# Tuning a nanobody against a putative pterin-4-alpha-carbinolamine dehydratase

A leucine on one of the target's helices sat under the starting nanobody's CDR1 and CDR2, a greasy spot with glutamates on either side of it in the sequence. The target was a putative pterin-4-alpha-carbinolamine dehydratase from Actinomycetes, possibly just one domain of it. All structures and binding outcomes here were computed, not measured.

Target sequence: MSLRTPLTSESVTERLGDTGWSGDTAEISRTYAVEYDTAIRIVAEVGVAAIELEHRPDIDIRWDRLRFAMTTHTAGDVVTELDFALAERINEIARRHGAQAVS

Starting nanobody: QVQLQESGGGLVEAGGSLRLSCLGSGLFSSVFLVGWFRQAPGKEREFVASIWLSSPVTNYADSVKGRFTISRDNAKNTVYLQMSSLKPEDTAVYYCAGAARGETDVWGQGTQVTVSS

Structure prediction before any mutation:
């Protein structure tokens, strides 16, 4: 098993509970309520982390909502521990900027 | 090109502590994330903890939060798992695994941890 091994449904459910993210074995996501300027600052930090990890989330900024979603394409479009490692990094970044998760 | 070797396993009484080490060699500078996994007899491998090598951000399975601490010493190419308040349920072979650039996965041979009651 490695950090890029596809996770079972049971493992994903546990890790979603651990991280506060939503989703299933195909994709995990989280949405924050945050004003646009702050969302841009969060995205800049997340982008640096994504480049470092070589693992990039989908990022949507729409008005006062910022959404991240990800999966591991090279593992067959399934969620892995790599996705949860990025999720925890995003949690830390969002917390520092005062963004509040709404889903 | 990257190799990982676990050490520090052994027999310990319940309530005790152990420190596991994961030593990287070869092109370890290409590794950006290290995780610990464990496998008890007859069970599937499960995630324990992970750490980014470039930031202090860590991740823990719920079953070990507050008892285990993952850390790193990048100068020594080593990741540690400090295990405290050990329980018989923690008995397993512990493996470290790395995610490296170029979508390369590496993992070690494992080290046995046995917690006696």
């Amino acid at each position: 098993m490695s950090l890029r091994t596809p996770l079972t449904s049971e493992s994903v459910t546990e890790r979603l509970g651990d991280t506060g993210w939503s989703g299933d074995t195909a994709e995990i996501s989280r949405t924050y309520a945050v004003e646009y300027d702050t969302a841009i600052r969060i995205v800049a930090e997340v982008g640096v982390a994504a480049i470092e990890l070589e693992h990039r989330p989908d990022i949507d900024i729409r008005w006062d909502r910022l959404r991240f979603a990800m999966t591991t394409h090279t593992a067959g479009d399934v969620v892995t521990e790599l996705d949860f490692a990025l999720a925890e990094r995003i949690n830390e970044i969002a917390r520092r900027h005062g963004a509040q998760a709404v889903s | 090109q990257v190799q990982l070797q676990e050490s520090g396993g052994g027999l310990v009484e319940a309530g005790g502590s152990l420190r596991l080490s994961c030593l990287g060699s070869g092109l370890f500078s290409s590794v950006f994330l290290v995780g610990w996994f464990r496998q008890a007899p007859g069970k599937e491998r499960e995630f324990v903890a992970s750490i980014w090598l470039s930031s202090p951000v860590t991740n823990y399975a719920d079953s070990v939060k507050g008892r285990f601490t993952i850390s790193r010493d990048n100068a020594k190419n080593t990741v540690y798992l400090q295990m405290s308040s050990l329980k018989p349920e923690d008995t397993a072979v512990y493996y470290c695994a790395g995610a490296a650039r170029g979508e390369t996965d590496v993992w070690g041979q494992g080290t046995q941890v046995t917690v006696s009651s």

Numbering runs sequentially along each chain rather than following an antibody scheme. That leucine was the target's L53, initially covered by the binder's F32, L33 and W52. CDR2 also lay against the helix carrying target A85, E88 and R89, while CDR3 met the target's N-terminal loop around R4. Every substitution below was made in the binder, on the current lead (the best design up to that point).

## F32R and A99L

F32R with A99L outperformed the starting nanobody in silico and became the current lead. In CDR1, F32 had rested on target L53, whereas the arginine lay against target E52. In CDR3, A99 had only grazed the target, but the longer leucine reached L53.

So one position let go of that hydrophobic spot as another took it up. The binder's E103 also gained a backbone hydrogen bond to target R4. Neither substitution could be credited separately.

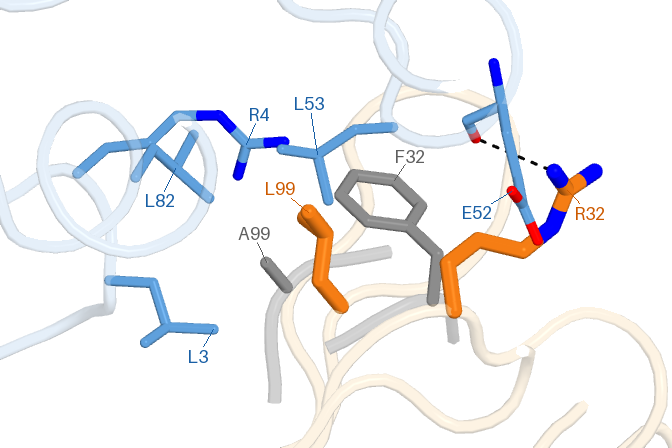
F32R and A99L, with old side chains in gray, new ones in orange, and target L3, R4, E52, L53 and L82 in blue. Dashes in these pictures mark polar contacts in a single prediction; the discussion ignores those that don't recur across predictions.

## R32P

On its own, R32P outperformed the current lead in silico and was carried forward. The arginine had touched only target E52, while proline packed against both E52 and L53. Its compact, nonpolar ring probably suited the leucine, and it may also have stiffened CDR1. The gain came even though the binder's W107 lost contact with target M1.

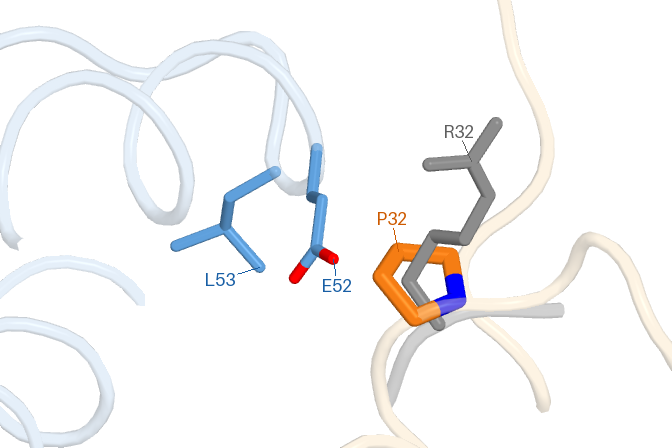
R32P beside target E52 and L53.

## A97V

A97V gave a design that outperformed the current lead in silico and replaced it. At the base of CDR3, alanine had made no lasting contact, but valine reached target L3. The likely explanation was that its extra methyl groups filled space beside a leucine already in contact with the binder.

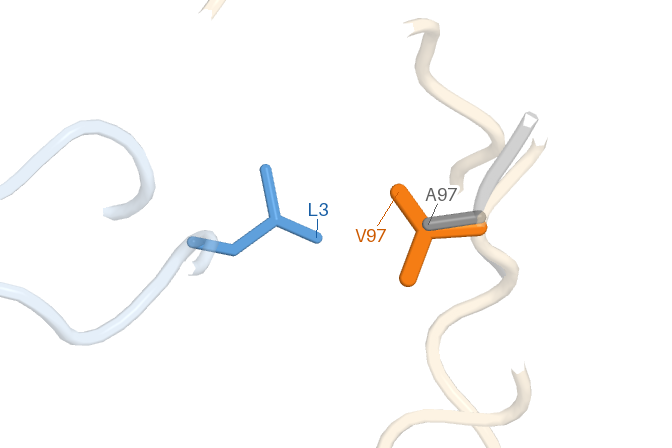
A97V next to target L3.

## W52F and L99E

Combining W52F with L99E underperformed in silico by a wide margin, and the current lead stayed. No reliable binding pose was predicted, so there were no new contacts to inspect.

The binder's W52 had spanned target A49, L53, A85, L86 and R89 and hydrogen bonded to the A85 backbone. Phenylalanine is smaller and lacks the indole NH. Meanwhile, L99E put a charge where leucine had met target L53. Either could have caused the damage.

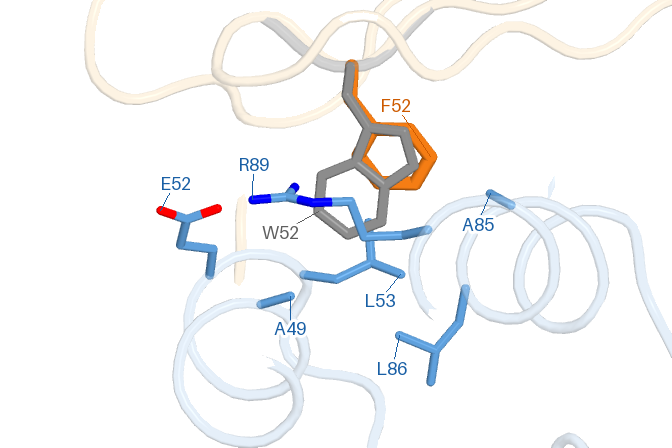
W52F laid onto the earlier design's pose, among target A49, E52, L53, A85, L86 and R89.

## V57H and E103D

The V57H and E103D design heavily underperformed in silico and was dropped. In CDR2, V57 had packed along target E88, R89 and E92. Histidine kept the latter two and hydrogen bonded to the E88 backbone.

In CDR3, E103 had made backbone hydrogen bonds to target R4 and E54, but the aspartate just rested on target T74. Framework contacts shifted too, and binder L33 lost target A85. That suggested a broader slip of the binder, though it could not be pinned on one substitution.

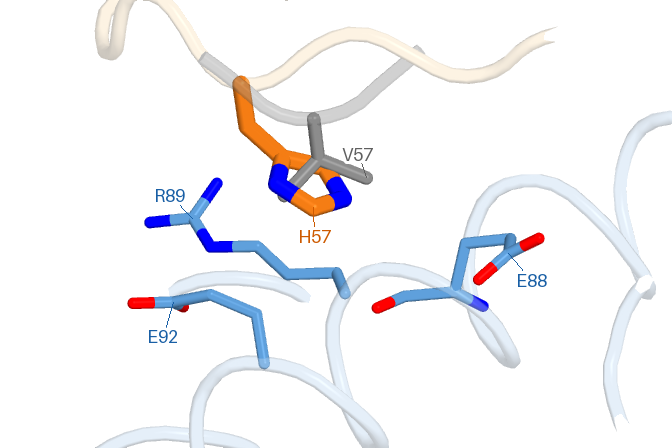
V57H against target E88, R89 and E92.

## S55A and L99S

Together, S55A and L99S outperformed the current lead in silico, and both were kept. Position 55 in CDR2 packed on target R89 before and after. Position 99 changed partners, giving up hydrophobic contact with target L53 for a hydrogen bond to target R4.

The binder's T104 also picked up a backbone hydrogen bond to R4, and its D105 reached target L3, although E103 lost its packing on R4. A small polar residue may have let CDR3 settle against the N-terminal loop, but the two substitutions were not tested apart.

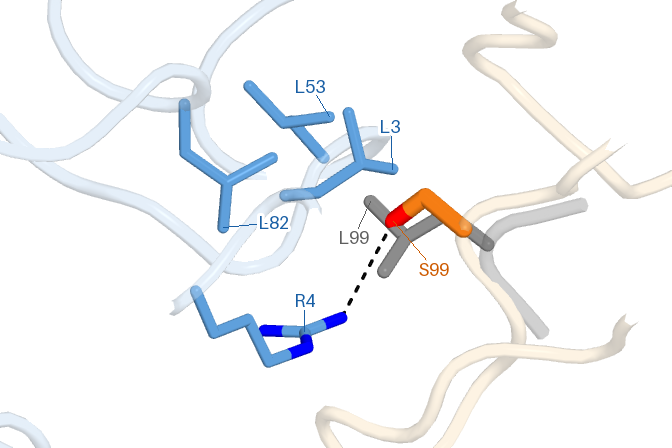
L99S near target L3, R4, L53 and L82.

## R101K

R101K ran level with the current lead in silico and was not adopted. Both side chains at this CDR3 position only brushed target E54, so trading one positive charge for another had little to disturb. A new backbone hydrogen bond between binder R45 and target M1 brought no evident benefit.

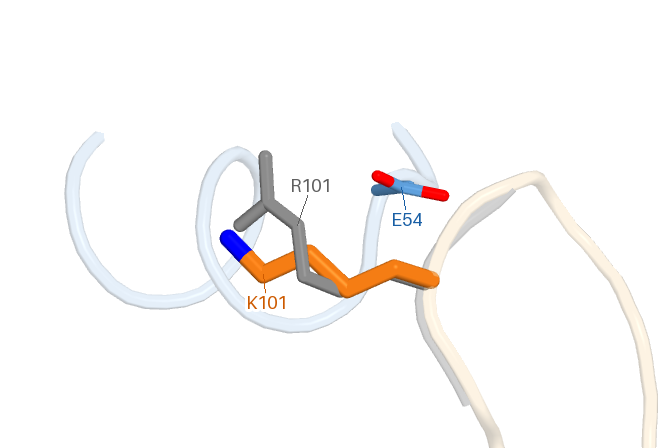
R101K near target E54.

## T104Y

With T104Y, the design performed about the same in silico, leaving the current lead in place. Threonine's backbone hydrogen bond to target R4 disappeared, and the tyrosine hardly met that residue. Next door, binder E103 gained a salt bridge to target R56 but also sat close to the like-charged target E54. These changes may have cancelled out.

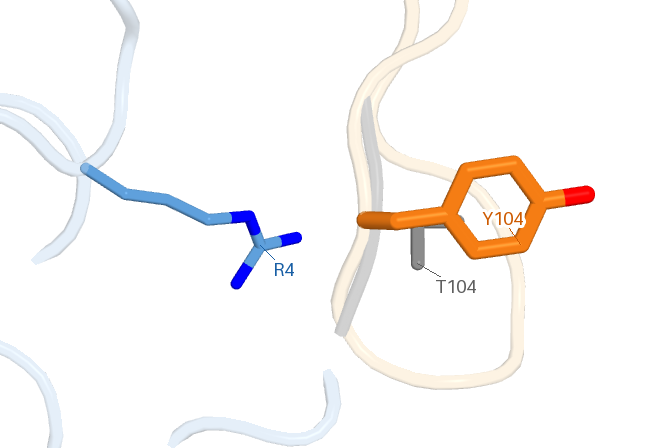
T104Y beside target R4.

## A55L and N59Q

A55L plus N59Q underperformed the current lead in silico and was set aside. Alanine had sat on target R89, whereas the bulkier leucine contacted target E92 instead. Glutamine kept the asparagine's contact with target E88 and added target A85, while binder S54 lost its hydrogen bond to target E52. Two larger side chains may have nudged CDR2 out of its fit, though their separate effects were unknown.

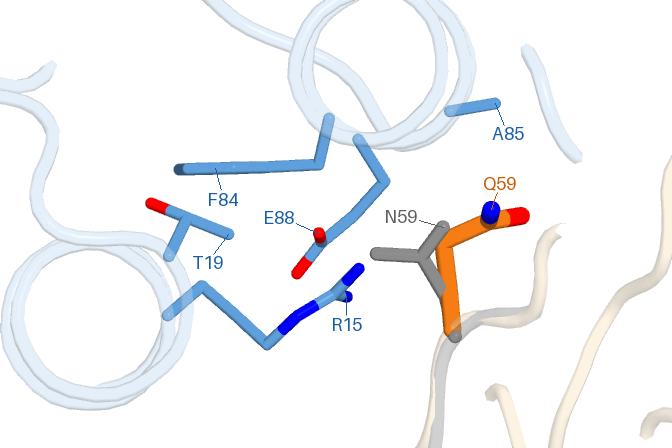
N59Q with target R15, T19, F84, A85 and E88.

## W52V and N59P

Pairing W52V with N59P underperformed severely in silico, so neither was retained. The prediction offered no trustworthy pose. Valine could not be expected to cover the tryptophan's patch or replace its hydrogen bond to the target A85 backbone. Proline, replacing an asparagine that had packed on target E88, could also have distorted the binder's strand. As with W52F, a second substitution kept the case for tryptophan circumstantial.

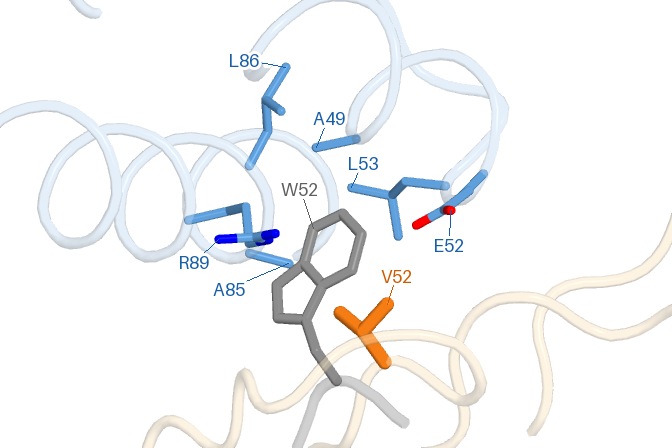
W52V among target A49, E52, L53, A85, L86 and R89.

## E103Q

E103Q made no appreciable difference in silico, and the current lead was unchanged. Glutamine preserved the backbone hydrogen bonds to target R4 and E54. This position apparently worked through its main chain and did not need a negative charge.

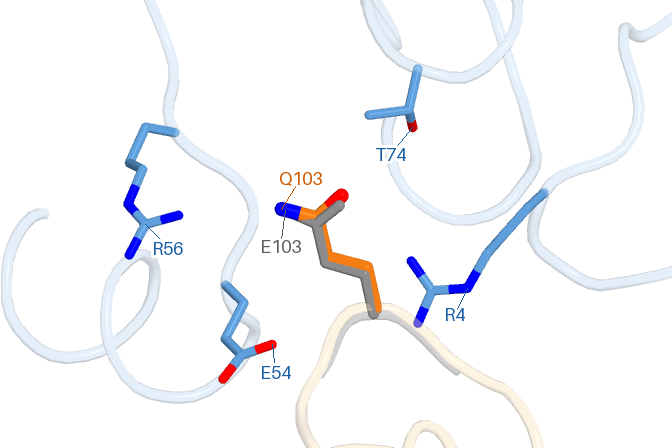
E103Q with target R4, E54, R56 and T74.

## S54R and A55D

The design carrying S54R and A55D roughly matched the current lead in silico without displacing it. Serine's hydrogen bonds to target E52 and R89 gave way to an arginine salt bridge with E52. Aspartate kept the alanine's packing on R89 and formed salt bridges with target R89 and R96.

The charges were complementary, yet there was no predicted gain. Salt bridges near a protein surface often barely repay the cost of shedding water, which may have been the case here.

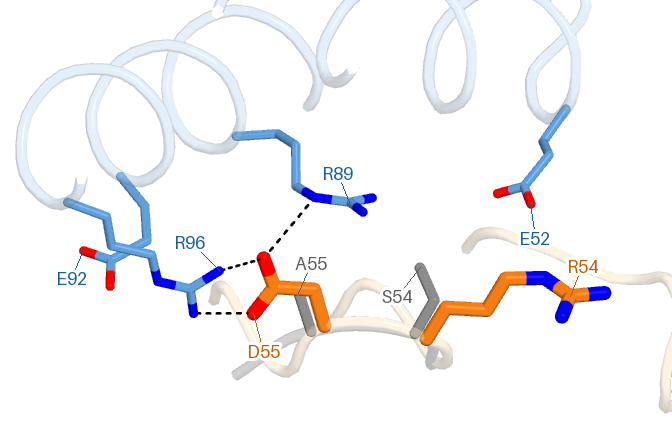
S54R and A55D facing target E52, R89, E92 and R96.

## T58K

In silico, T58K neither outperformed nor underperformed the current lead, and it was left out. Threonine and lysine alike made only glancing contact with target E88. An opposite charge nearby seemed to offer little when this CDR2 side chain did not really engage it.

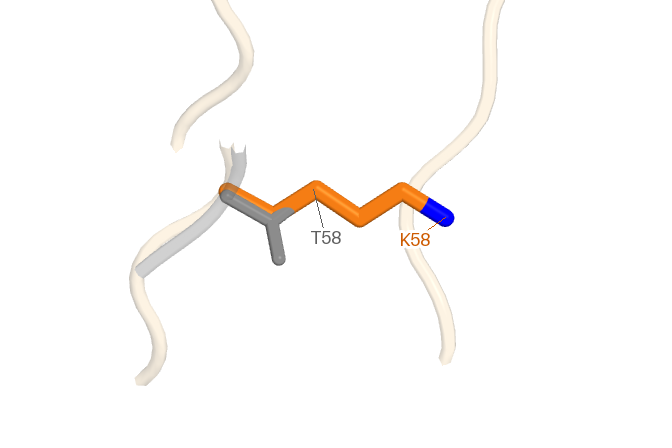
T58K, with no target residue close enough to be drawn.

## L33I and S54A

L33I with S54A was about even with the current lead in silico and went no further. Leucine had bridged target L3, L53 and A85, while isoleucine held only L53. Alanine gave up the serine's hydrogen bonds to target E52 and R89.

The contacts did not explain why those losses cost so little. They did suggest that the S54 hydrogen bonds were dispensable and that position 33 could accept a similar hydrophobic residue.

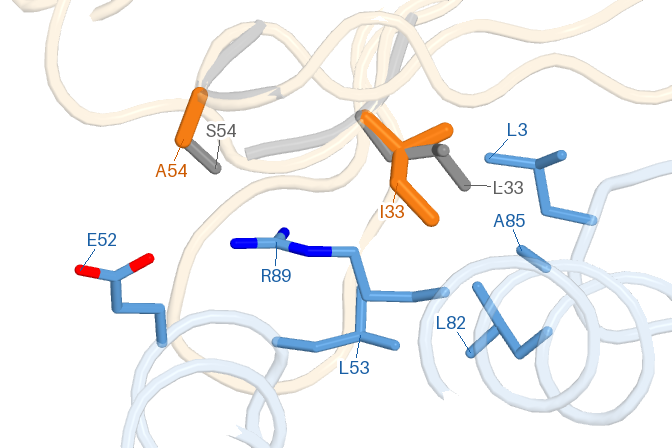
L33I and S54A with target L3, E52, L53, L82, A85 and R89.

## S99N and E103R

Making S99N and E103R together left performance essentially flat in silico, so the current lead stood. Asparagine kept the hydrogen bond to target R4 and added one to the target L53 backbone. Arginine retained the backbone bonds to target R4 and E54 but brought its charge near target R56, and binder T104 lost its bond to R4. Tolerating a charge reversal fitted the idea that the main chain mattered most at 103.

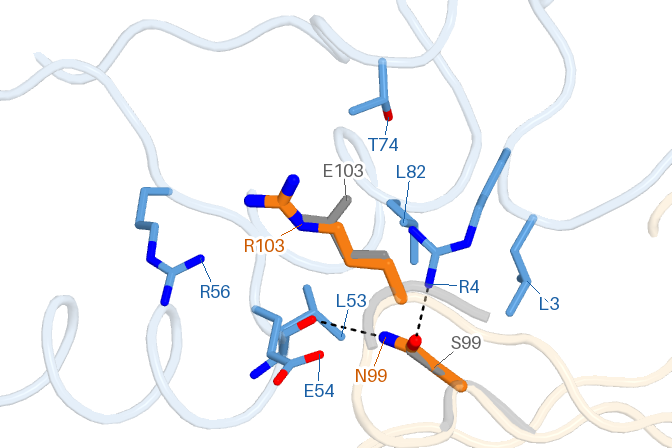
S99N and E103R near target R4, L53, E54, R56 and T74.

## P32R

Returning to arginine with P32R underperformed in silico, and proline was retained. The arginine again touched target E52 without covering L53. In CDR3, binder E103 and T104 lost their backbone bonds to target R4, and D105 lost target L3. Proline had now beaten arginine in two backgrounds, and these distant losses hinted that it helped seat the whole binder.

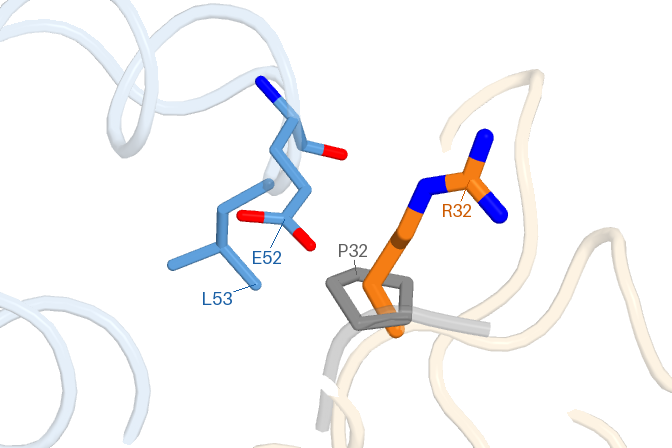
P32R beside target E52 and L53.

## L33G and D105E

L33G combined with D105E drastically underperformed the current lead in silico and was discarded. No pose could be assigned with confidence. Glycine removed the side chain that had joined target L3, L53 and A85. Glutamate lengthened a residue that had packed on target L3 and R4 and formed a salt bridge with R4. A hydrophobic cavity was a plausible cause, but a misplaced carboxylate could have contributed.

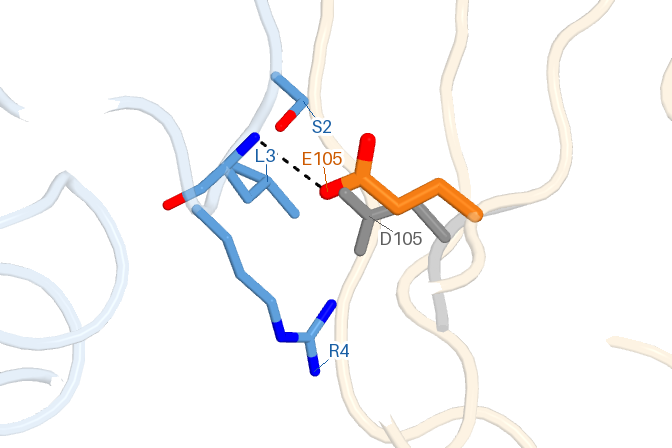
D105E next to target S2, L3 and R4.

## L33K

L33K alone underperformed by a large margin in silico and was not kept. This design also lacked a dependable pose. Leucine had nestled among target L3, L53 and A85, so lysine would probably have buried a charge in nonpolar surroundings. Here the loss could be traced to position 33 itself.

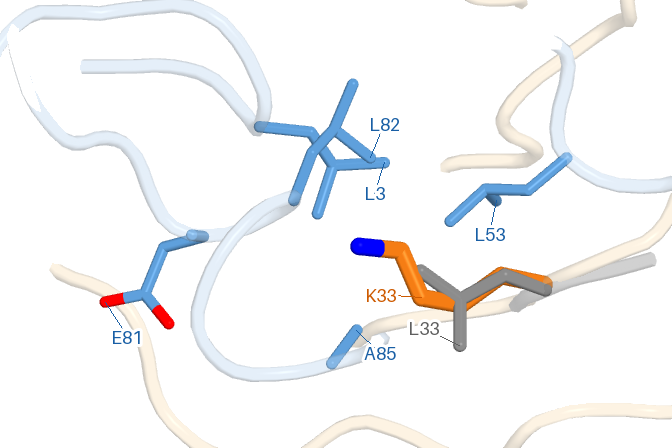
L33K laid onto the earlier design's pose, with target L3, L53, E81, L82 and A85.

## The best design

The overall best was the lead produced by S55A and L99S. Relative to the start, it carried F32P, S55A, A97V and A99S. It far outperformed the starting nanobody in silico, with a confidently predicted interface.

Final nanobody: QVQLQESGGGLVEAGGSLRLSCLGSGLFSSVPLVGWFRQAPGKEREFVASIWLSAPVTNYADSVKGRFTISRDNAKNTVYLQMSSLKPEDTAVYYCVGSARGETDVWGQGTQVTVSS

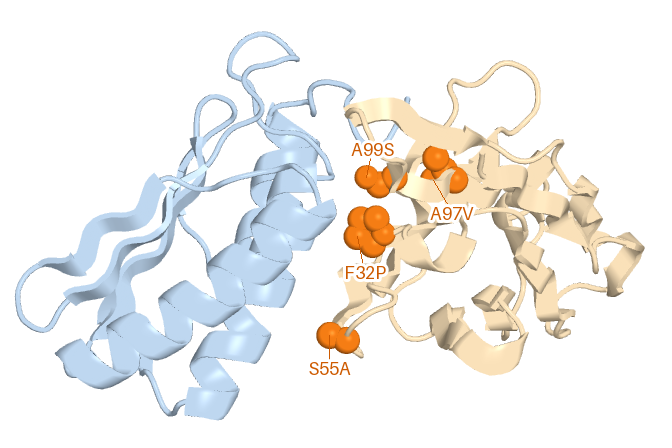
The whole final complex, with the target in pale blue, the binder in pale orange and side chains that differ from the start as orange spheres.

## What this target wants from a binder

The predictions favored nonpolar coverage of target L3, L53 and A85. That meant leucine or isoleucine at binder position 33, proline over arginine at 32, and valine over alanine at 97. Tryptophan at 52 looked central, with its broad packing and hydrogen bond to the target backbone, although it was never changed alone.

Around target R4, the favored designs had a small hydrogen-bonding side chain at binder position 99, aspartate at 105, and backbone bonds from 103 to target R4 and E54. Glutamate, glutamine and arginine all served at 103. Along the target helix bearing E88 and R89, the best design used compact A55, V57 and N59.

The clearest thing to avoid was lysine at 33. Glycine there, smaller residues at 52, glutamate at 99 or 105, aspartate at 103, proline at 59, and the bulkier L55, H57 and Q59 were also suspect, but only as members of pairs. Extra salt bridges from 54 and 55, or lysine at 58 or 101, brought no predicted advantage.